# Mutating a nanobody against a Pseudooceanicola PqqD family protein

The target is a PqqD family protein from Pseudooceanicola: MPYARSVAGYDLEAHSGGLILRARSGSTEHRLDRVSGLVYTFCDGRTSNCEIAGYLAMILGDAAPGPREMDRIITRLSLLGLVEVQPSASAA

The starting nanobody, numbered sequentially rather than by an antibody scheme: EVQLVESGGGLVQAGGSLRLSCAASGSISSYIVWGWYRQAPGKQRVVVASIILDDIIYYSNSVKGRFTISRDNAKNTVYLQMNSLKPEDTAVYYCWLMLNPRGNYWGQGTQVTVSS

This is the structural model for those sequences.
């Protein structure tokens, strides 16, 4: 069951439209919608992608992403360099 | 460990209003979710309204426009203002706080009964 861990070096700002990630060095900024932003905050290397999906269903009800959309979100975060995908949980 | 105490439930006529309170035992500086869930008899516990990532407000479609969630940081309390209540709003209402995936807490619940 895969895991994702957020990459260090970003400052986070929540707002009604989602989450803004600003690199501490340089001027890079990523704007994530509400769902992707919430997924990002669960990416601690210790919560499986399956567990994240379960929490999103509980938090967002009918607005929660399905399995394919969840996979797309994690893949996009990884391609942006915001998370690293791992086959097993990180050490605490 | 955080303890959550809900209050403000009761019996109310359809069209009426109630205000629920959820008080936390300690100061809460940040959280993933702090919100309200409900469970009607024989049904699953489902989200009603929540504050996500300290700032993003979510409402289920069934309550949008009728319910308002708010927070008082000084009181470590989250409120649910319920207006235009309907019999289908009858449920036990639970407060849920998620600080992180490993630390989340439920209150004991408060009954809301809406008579027609």
């Amino acid at each position: 069951m895969p895991y994702a861990r957020s990459v260090a070096g970003y400052d986070l700002e929540a707002h009604s439209g989602g989450l803004i990630l600003r690199a501490r060095s340089g001027s890079t900024e990523h704007r994530l919608d509400r769902v992707s932003g919430l997924v990002y905050t669960f990416c601690d290397g210790r919560t499986s992608n399956c567990e994240i999906a379960g929490y999103l269903a509980m938090i967002l009800g009918d607005a929660a992403p399905g399995p394919r959309e969840m996979d797309r979100i994690i893949t996009r975060l990884s391609l942006l360099g915001l998370v690293e995908v791992q086959p097993s949980a990180s050490a605490a | 460990e955080v303890q959550l105490v809900e209050s403000g439930g009761g019996l109310v006529q359809a069209g009426g209003s109630l205000r629920l309170s959820c008080a936390a035992s300690g100061s809460i500086s940040s959280y993933i979710v702090w919100g309200w869930y409900r469970q009607a008899p024989g049904k699953q516990r489902v989200v009603v309204a929540s504050i996500i990532l300290d700032d993003i407000i979510y409402y289920s479609n069934s309550v949008k426009g009728r319910f308002t969630i708010s927070r008082d940081n000084a009181k470590n309390t989250v409120y649910l203002q319920m207006n235009s209540l309907k019999p289908e709003d009858t449920a036990v209402y639970y407060c849920w706080l998620m600080l992180n995936p490993r630390g989340n807490y439920w209150g004991q619940g408060t009954q809301v009964t809406v008579s027609s």

All structures and outcomes here come from computed predictions, and none is measured.

## Round 1

With I56→K/W96→G/P101→G, predicted binding is sharply reduced. In the parent, CDR2's I56 touches target S16, G18 and R34. In CDR3, W96 covers target M58 and I59, and P101 meets target F42 and T47. The variant cannot be placed reliably, but the glycines probably remove useful nonpolar surface and loosen the loop.

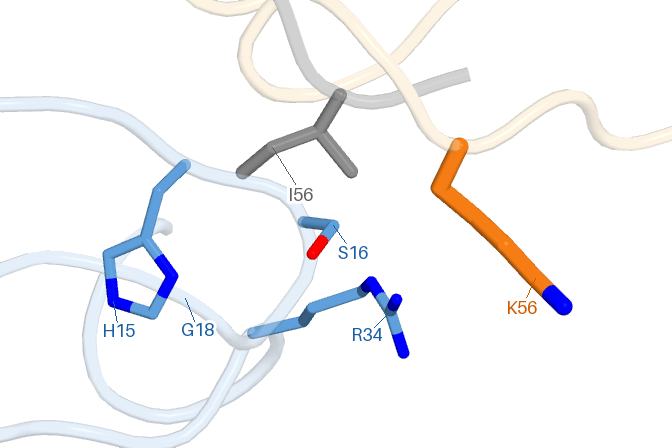
I56→K near target H15, S16, G18 and R34, with the old side chain gray, the new one orange and target residues blue. Here and below, any dashes link polar atoms that lie close in one sampled model; the description keeps to bonds found in a majority of the models.

## Round 2

I32→V/I56→T/Y58→G is predicted to be roughly neutral, so the parent stays. In CDR1, V32 still touches target F42, while binder T56 keeps only target R34. Removing binder Y58 costs a hydrogen bond to the backbone of target L60. That tyrosine apparently contributes little, although new contacts, such as binder W96 with target Y55, may compensate.

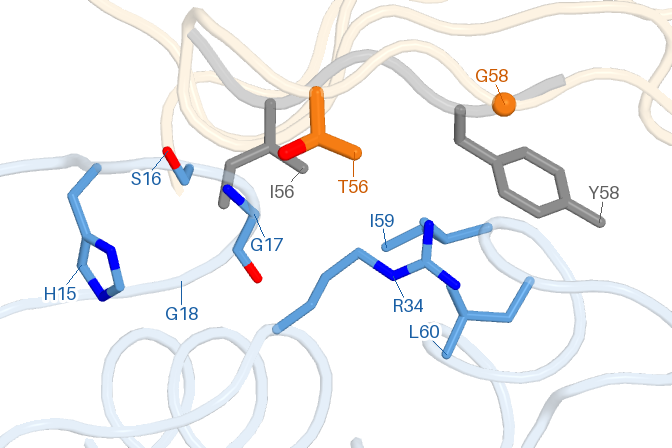
I56→T/Y58→G beside target H15 through G18, R34, I59 and L60.

## Round 3

W96→M/M98→Y/R102→S scores far below the parent and yields no dependable pose. Besides W96, it replaces the methionine lying against target F42 and Y55, and the arginine that hydrogen-bonds to target T47 and pairs with E51. With so much of CDR3 altered, the loss cannot be assigned to one mutation.

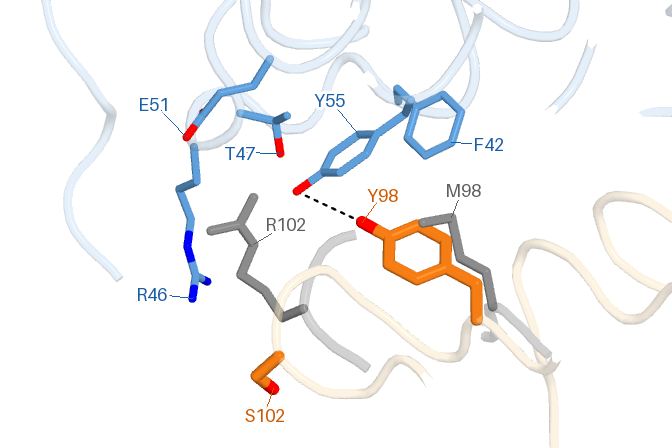
M98→Y/R102→S with target F42, R46, T47, E51 and Y55.

## Round 4

The predicted effect of W96→D/M98→I/P101→A is negative. Binder I98 keeps target F42 and Y55 and adds I59, while A101 retains the backbone hydrogen bond to target Y55. However, D96 only grazes target M58, and framework Y37 loses its bond to that residue's backbone. A short, charged side chain is probably a poor cover for this hydrophobic spot.

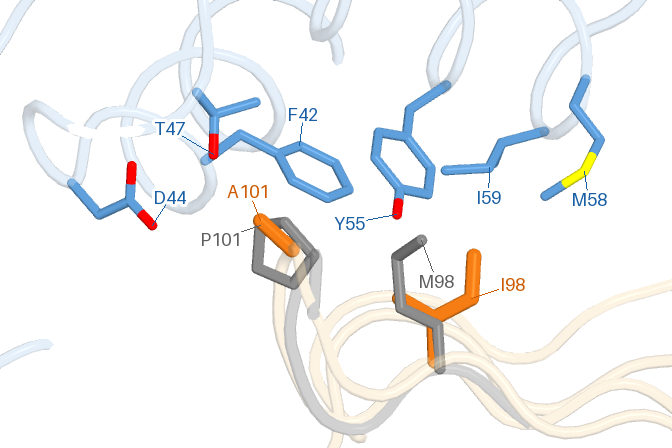
M98→I/P101→A among target F42, T47, Y55, M58 and I59.

## Round 5

I32→K/D54→N/M98→L improves predicted binding and becomes the parent. Binder K32 reaches target T41 as well as F42; lysine's long hydrocarbon stem can pack despite its charged tip. L98 preserves the contacts with target F42 and Y55, and binder position 54 has no stable partner before or after. Binder W96 gains target Y55, but P101 and R102 lose hydrogen bonds, so the contacts only partly explain the gain.

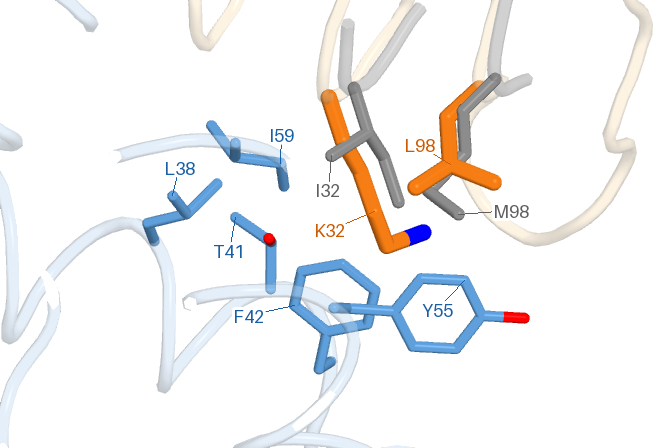
I32→K/M98→L against target L38, T41, F42, Y55 and I59.

## Round 6

I52→F/I56→A/W96→V is predicted to be strongly deleterious. The parent's I52 sits against target L38 and I59, where phenylalanine may be too bulky, and the other two mutations shrink side chains that were touching the target. Without a trustworthy pose for the variant, both explanations remain tentative.

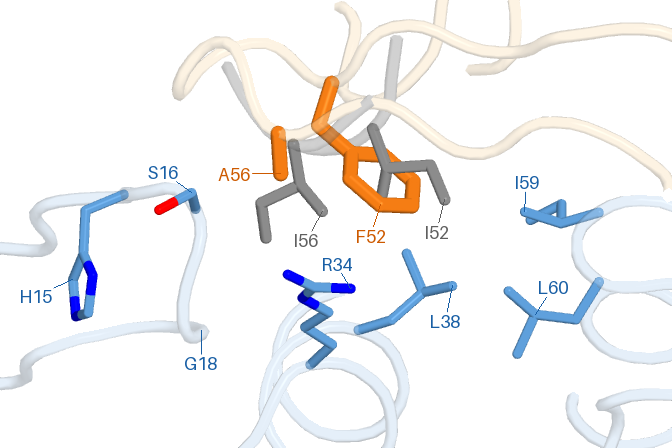
I52→F/I56→A laid onto the parent's pose, near target S16, G18, R34, L38 and I59.

## Round 7

The I56→L/W96→A/N100→E variant is predicted to bind much more weakly. Binder L56 finds target A14, H15 and G18, and E100 gives up only a marginal contact with target T41. A96, however, loses the tryptophan's whole footprint on target Y55, M58 and I59. That is the likeliest cause, since every variant lacking W96 has scored below its parent.

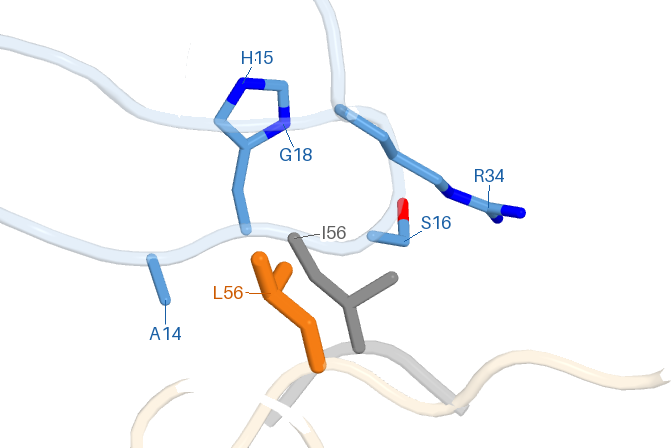
I56→L beside target A14, H15, S16, G18 and R34.

## Round 8

D55→G/I56→L/Y58→F scores far above the parent and is carried forward. The nanobody settles into a shifted pose. Where Y58 hydrogen-bonded to the backbone of target L60, F58 nestles against target R34, L38, I59 and L60. L56 now meets target A14, G18 and G37. Binder K32 gains a salt bridge to target D44, N54 a hydrogen bond to target T41, and framework V47 a contact with target I59.

Losing the hydroxyl plausibly lets the ring sit in a nonpolar patch, with G55 helping the loop adjust, though no mutation is isolated. I56→L also appeared in round 7, so a mutation should not be judged by a single combination.

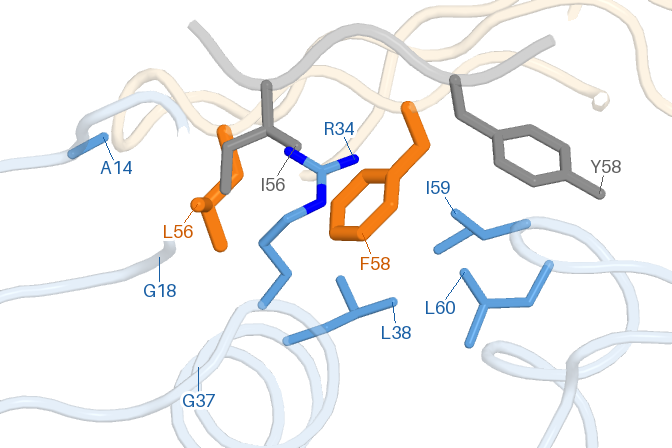
I56→L/Y58→F with target A14, G18, R34, G37, L38, I59 and L60.

## Round 9

Predicted binding is greatly reduced by N54→K/F58→I/L98→F. Binder K54 loses the hydrogen bond to target T41, and I58 merely brushes target R34 and L60, suggesting that it cannot fill the ring's space. F98 still meets target F42 and Y55. The electrostatics also look less favorable: binder K32 loses its salt bridge, and R102 approaches the similarly charged target R46.

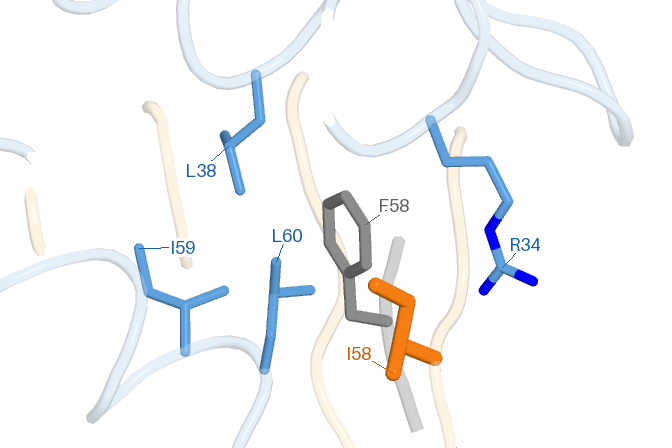
F58→I facing target R34, L38, I59 and L60.

## Round 10

F58→I/L98→V/R102→Q has a large negative predicted effect. Binder V98 keeps its aromatic partners, while Q102 trades the salt bridge with target E51 for contact with R46. I58 again makes only glancing contact, and binder N54 loses its bond to target T41 without being mutated. The ring at 58 may therefore help hold the rest of CDR2 in place.

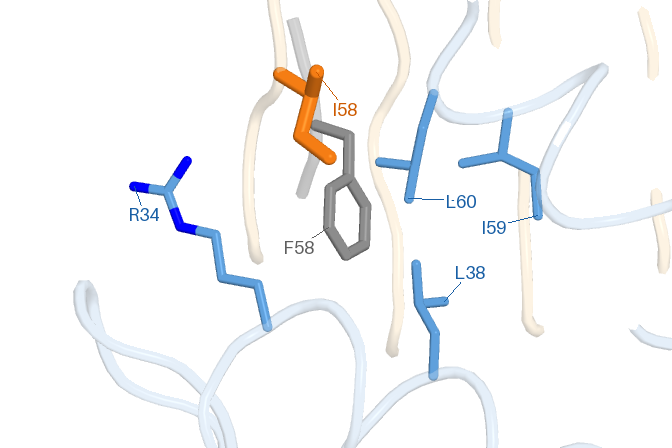
F58→I and the surrounding target R34, L38, I59 and L60.

## Round 11

V33→I/L56→F/L98→F scores far below the parent. Binder I33 and F98 keep the same partners, but F56 leaves target A14 and G37 to lie against S16, G18 and R34. The binder's polar links to target D44 and T41 disappear as well. A ring may be too large for the niche that leucine occupies.

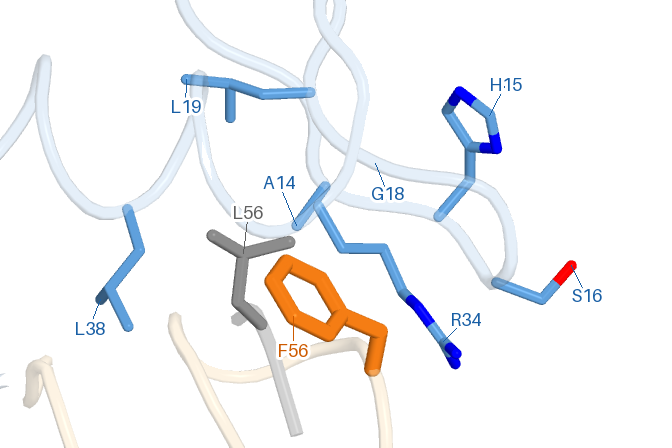
L56→F near target A14, S16, G18, L19, R34 and L38.

## Round 12

S30→D/L53→S/N104→Q is predicted to bind more tightly, making it the new parent. None of the replaced residues had a stable target contact. D30 still has none, S53 lightly touches target T41, and Q104 skims target Y55 and M58. Binder N54 gains contact with target L19, but these small changes do not clearly account for the improvement.

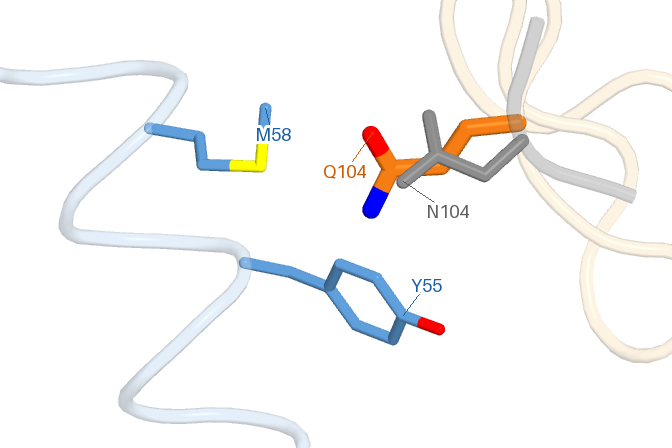
N104→Q next to target Y55 and M58.

## Round 13

For S53→E/G55→A/F58→I, the predicted effect is strongly negative. Binder E53 rests against target T41, and A55 remains marginal at target A14. I58 reaches target R34, I59 and L60 this time, but misses L38. Binder L56 loses target A14, and I57 loses its backbone hydrogen bond to target R34, consistent with a less well seated CDR2.

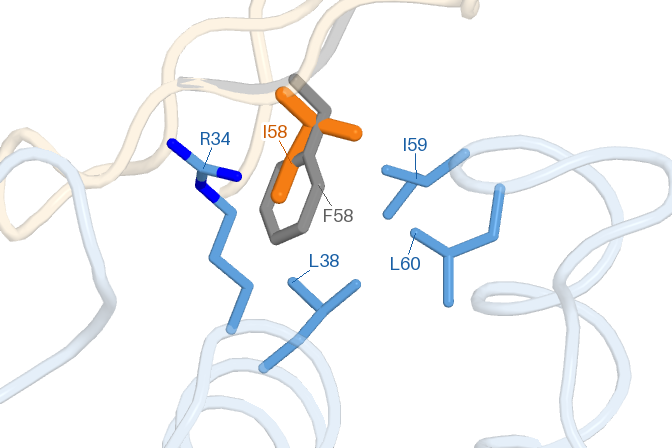
F58→I alongside target R34, L38, I59 and L60.

## Round 14

L56→I/F58→H/L98→M greatly reduces predicted binding. Binder I56 leaves target A14 and G18 for the helix carrying R34, G37 and L38. H58 retains only target L60, while M98 keeps target F42 and Y55. The CDR2 mutations are the likelier culprits: histidine is aromatic, but smaller and more polar than phenylalanine.

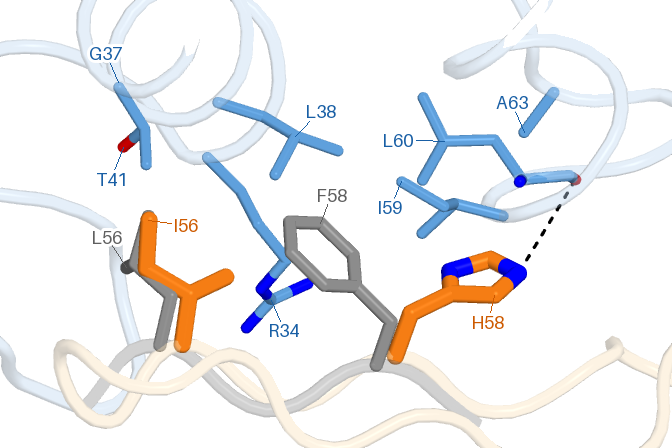
L56→I/F58→H with target R34, G37, L38, I59 and L60.

## Round 15

S50→K/N54→Y/I57→T is predicted to be highly deleterious. Binder K50 adds hydrogen bonds to the backbone of target M58 and I59, and Y54 spreads over target L12, A14, L19 and T41. In exchange, the binder loses the hydrogen bonds from position 54 to target T41 and from 57 to target R34, and framework Y37 lets go of target M58. The new contacts seem not to repay those displaced, and burying a lysine may carry its own cost.

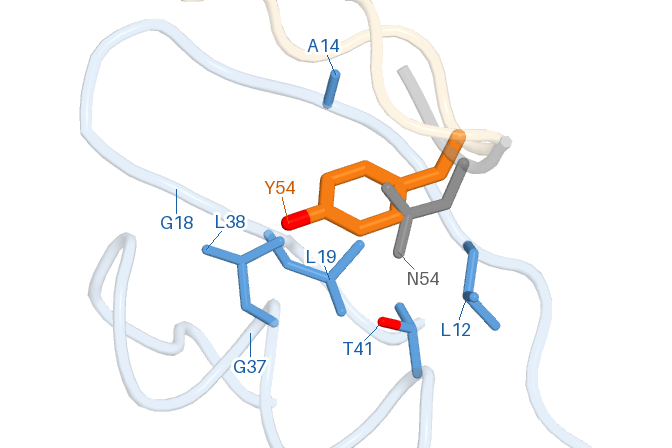
N54→Y among target L12, A14, L19, G37 and T41.

## Round 16

With L56→I/L98→S/Q104→L, the nanobody is predicted to bind far more weakly. I56 touches only target L38, abandoning leucine's niche. The small, polar S98 loses target F42 and hardly reaches Y55. Binder L104 gains a firmer contact with target M58, apparently too little to offset poorer packing at the other two sites.

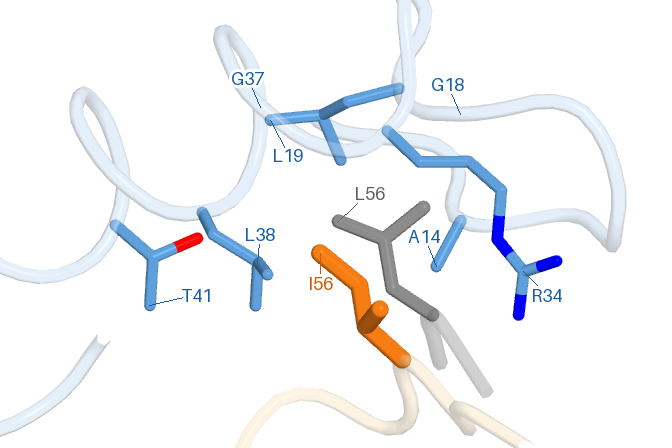
L56→I near target A14, G18, G37 and L38.

## Round 17

S53→L/L56→A/F58→A scores far below the parent. The pose moves, and binder L53 lies against target G37, L38 and T41. A56 now meets target S16 and R34, while A58 scarcely reaches R34. Binder V33, V47 and I52 each lose a partner too. Truncating both large CDR2 side chains probably removes what supported the parent's pose.

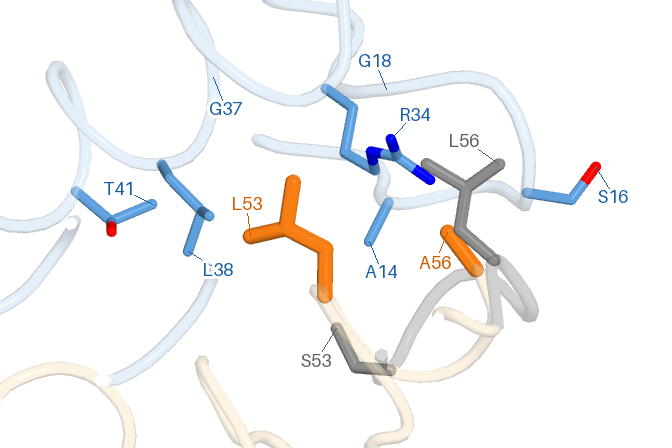
S53→L/L56→A with the parent laid onto the new pose, near target A14, S16, R34, G37, L38 and T41.

## What the predictions favor

The best design comes from round 12, also carries the mutations of rounds 5 and 8, and scores far above the start: EVQLVESGGGLVQAGGSLRLSCAASGSISDYKVWGWYRQAPGKQRVVVASIISNGLIFYSNSVKGRFTISRDNAKNTVYLQMNSLKPEDTAVYYCWLLLNPRGQYWGQGTQVTVSS

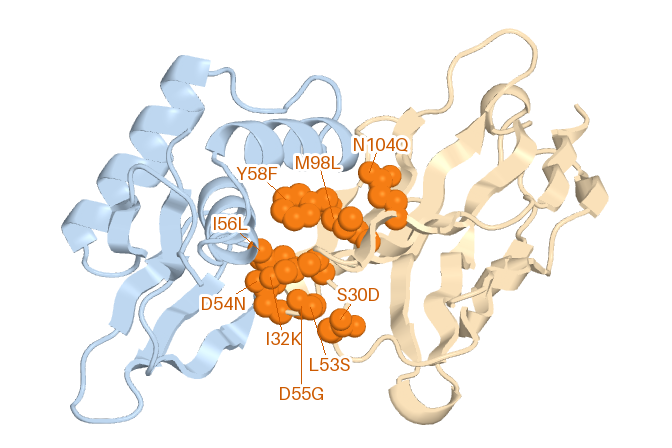
The final complex, with the target pale blue, the binder pale orange and side chains that differ from the start as orange spheres.

The predictions favor hydrophobic coverage of the target's helical face. Because mutations were always combined, the preference at each position is an inference. In CDR2, phenylalanine at 58 suits target R34, L38, I59 and L60, and leucine at 56 fits between target A14, G18 and G37, with glycine preceding it. In CDR3, tryptophan at 96 covers target M58 and I59, and a medium-sized aliphatic residue such as leucine at 98 meets target F42 and Y55. Binder V33, V47 and I52 complete the nonpolar surface.

Hydrogen bonds surround this core. Binder N54 bonds to target T41, K32 to the backbone of that threonine, and Y37 to the backbone of target M58, while the backbone of binder I57 bonds to target R34.

The predictions disfavor combinations that replace W96, swap F58 for isoleucine, histidine or alanine, or change the shape of L56. Serine or an aromatic ring at binder 98, and lysine or tyrosine at 54, likewise appear only in variants with much weaker predicted binding. Avoid adding contacts at the expense of this core and its hydrogen bonds.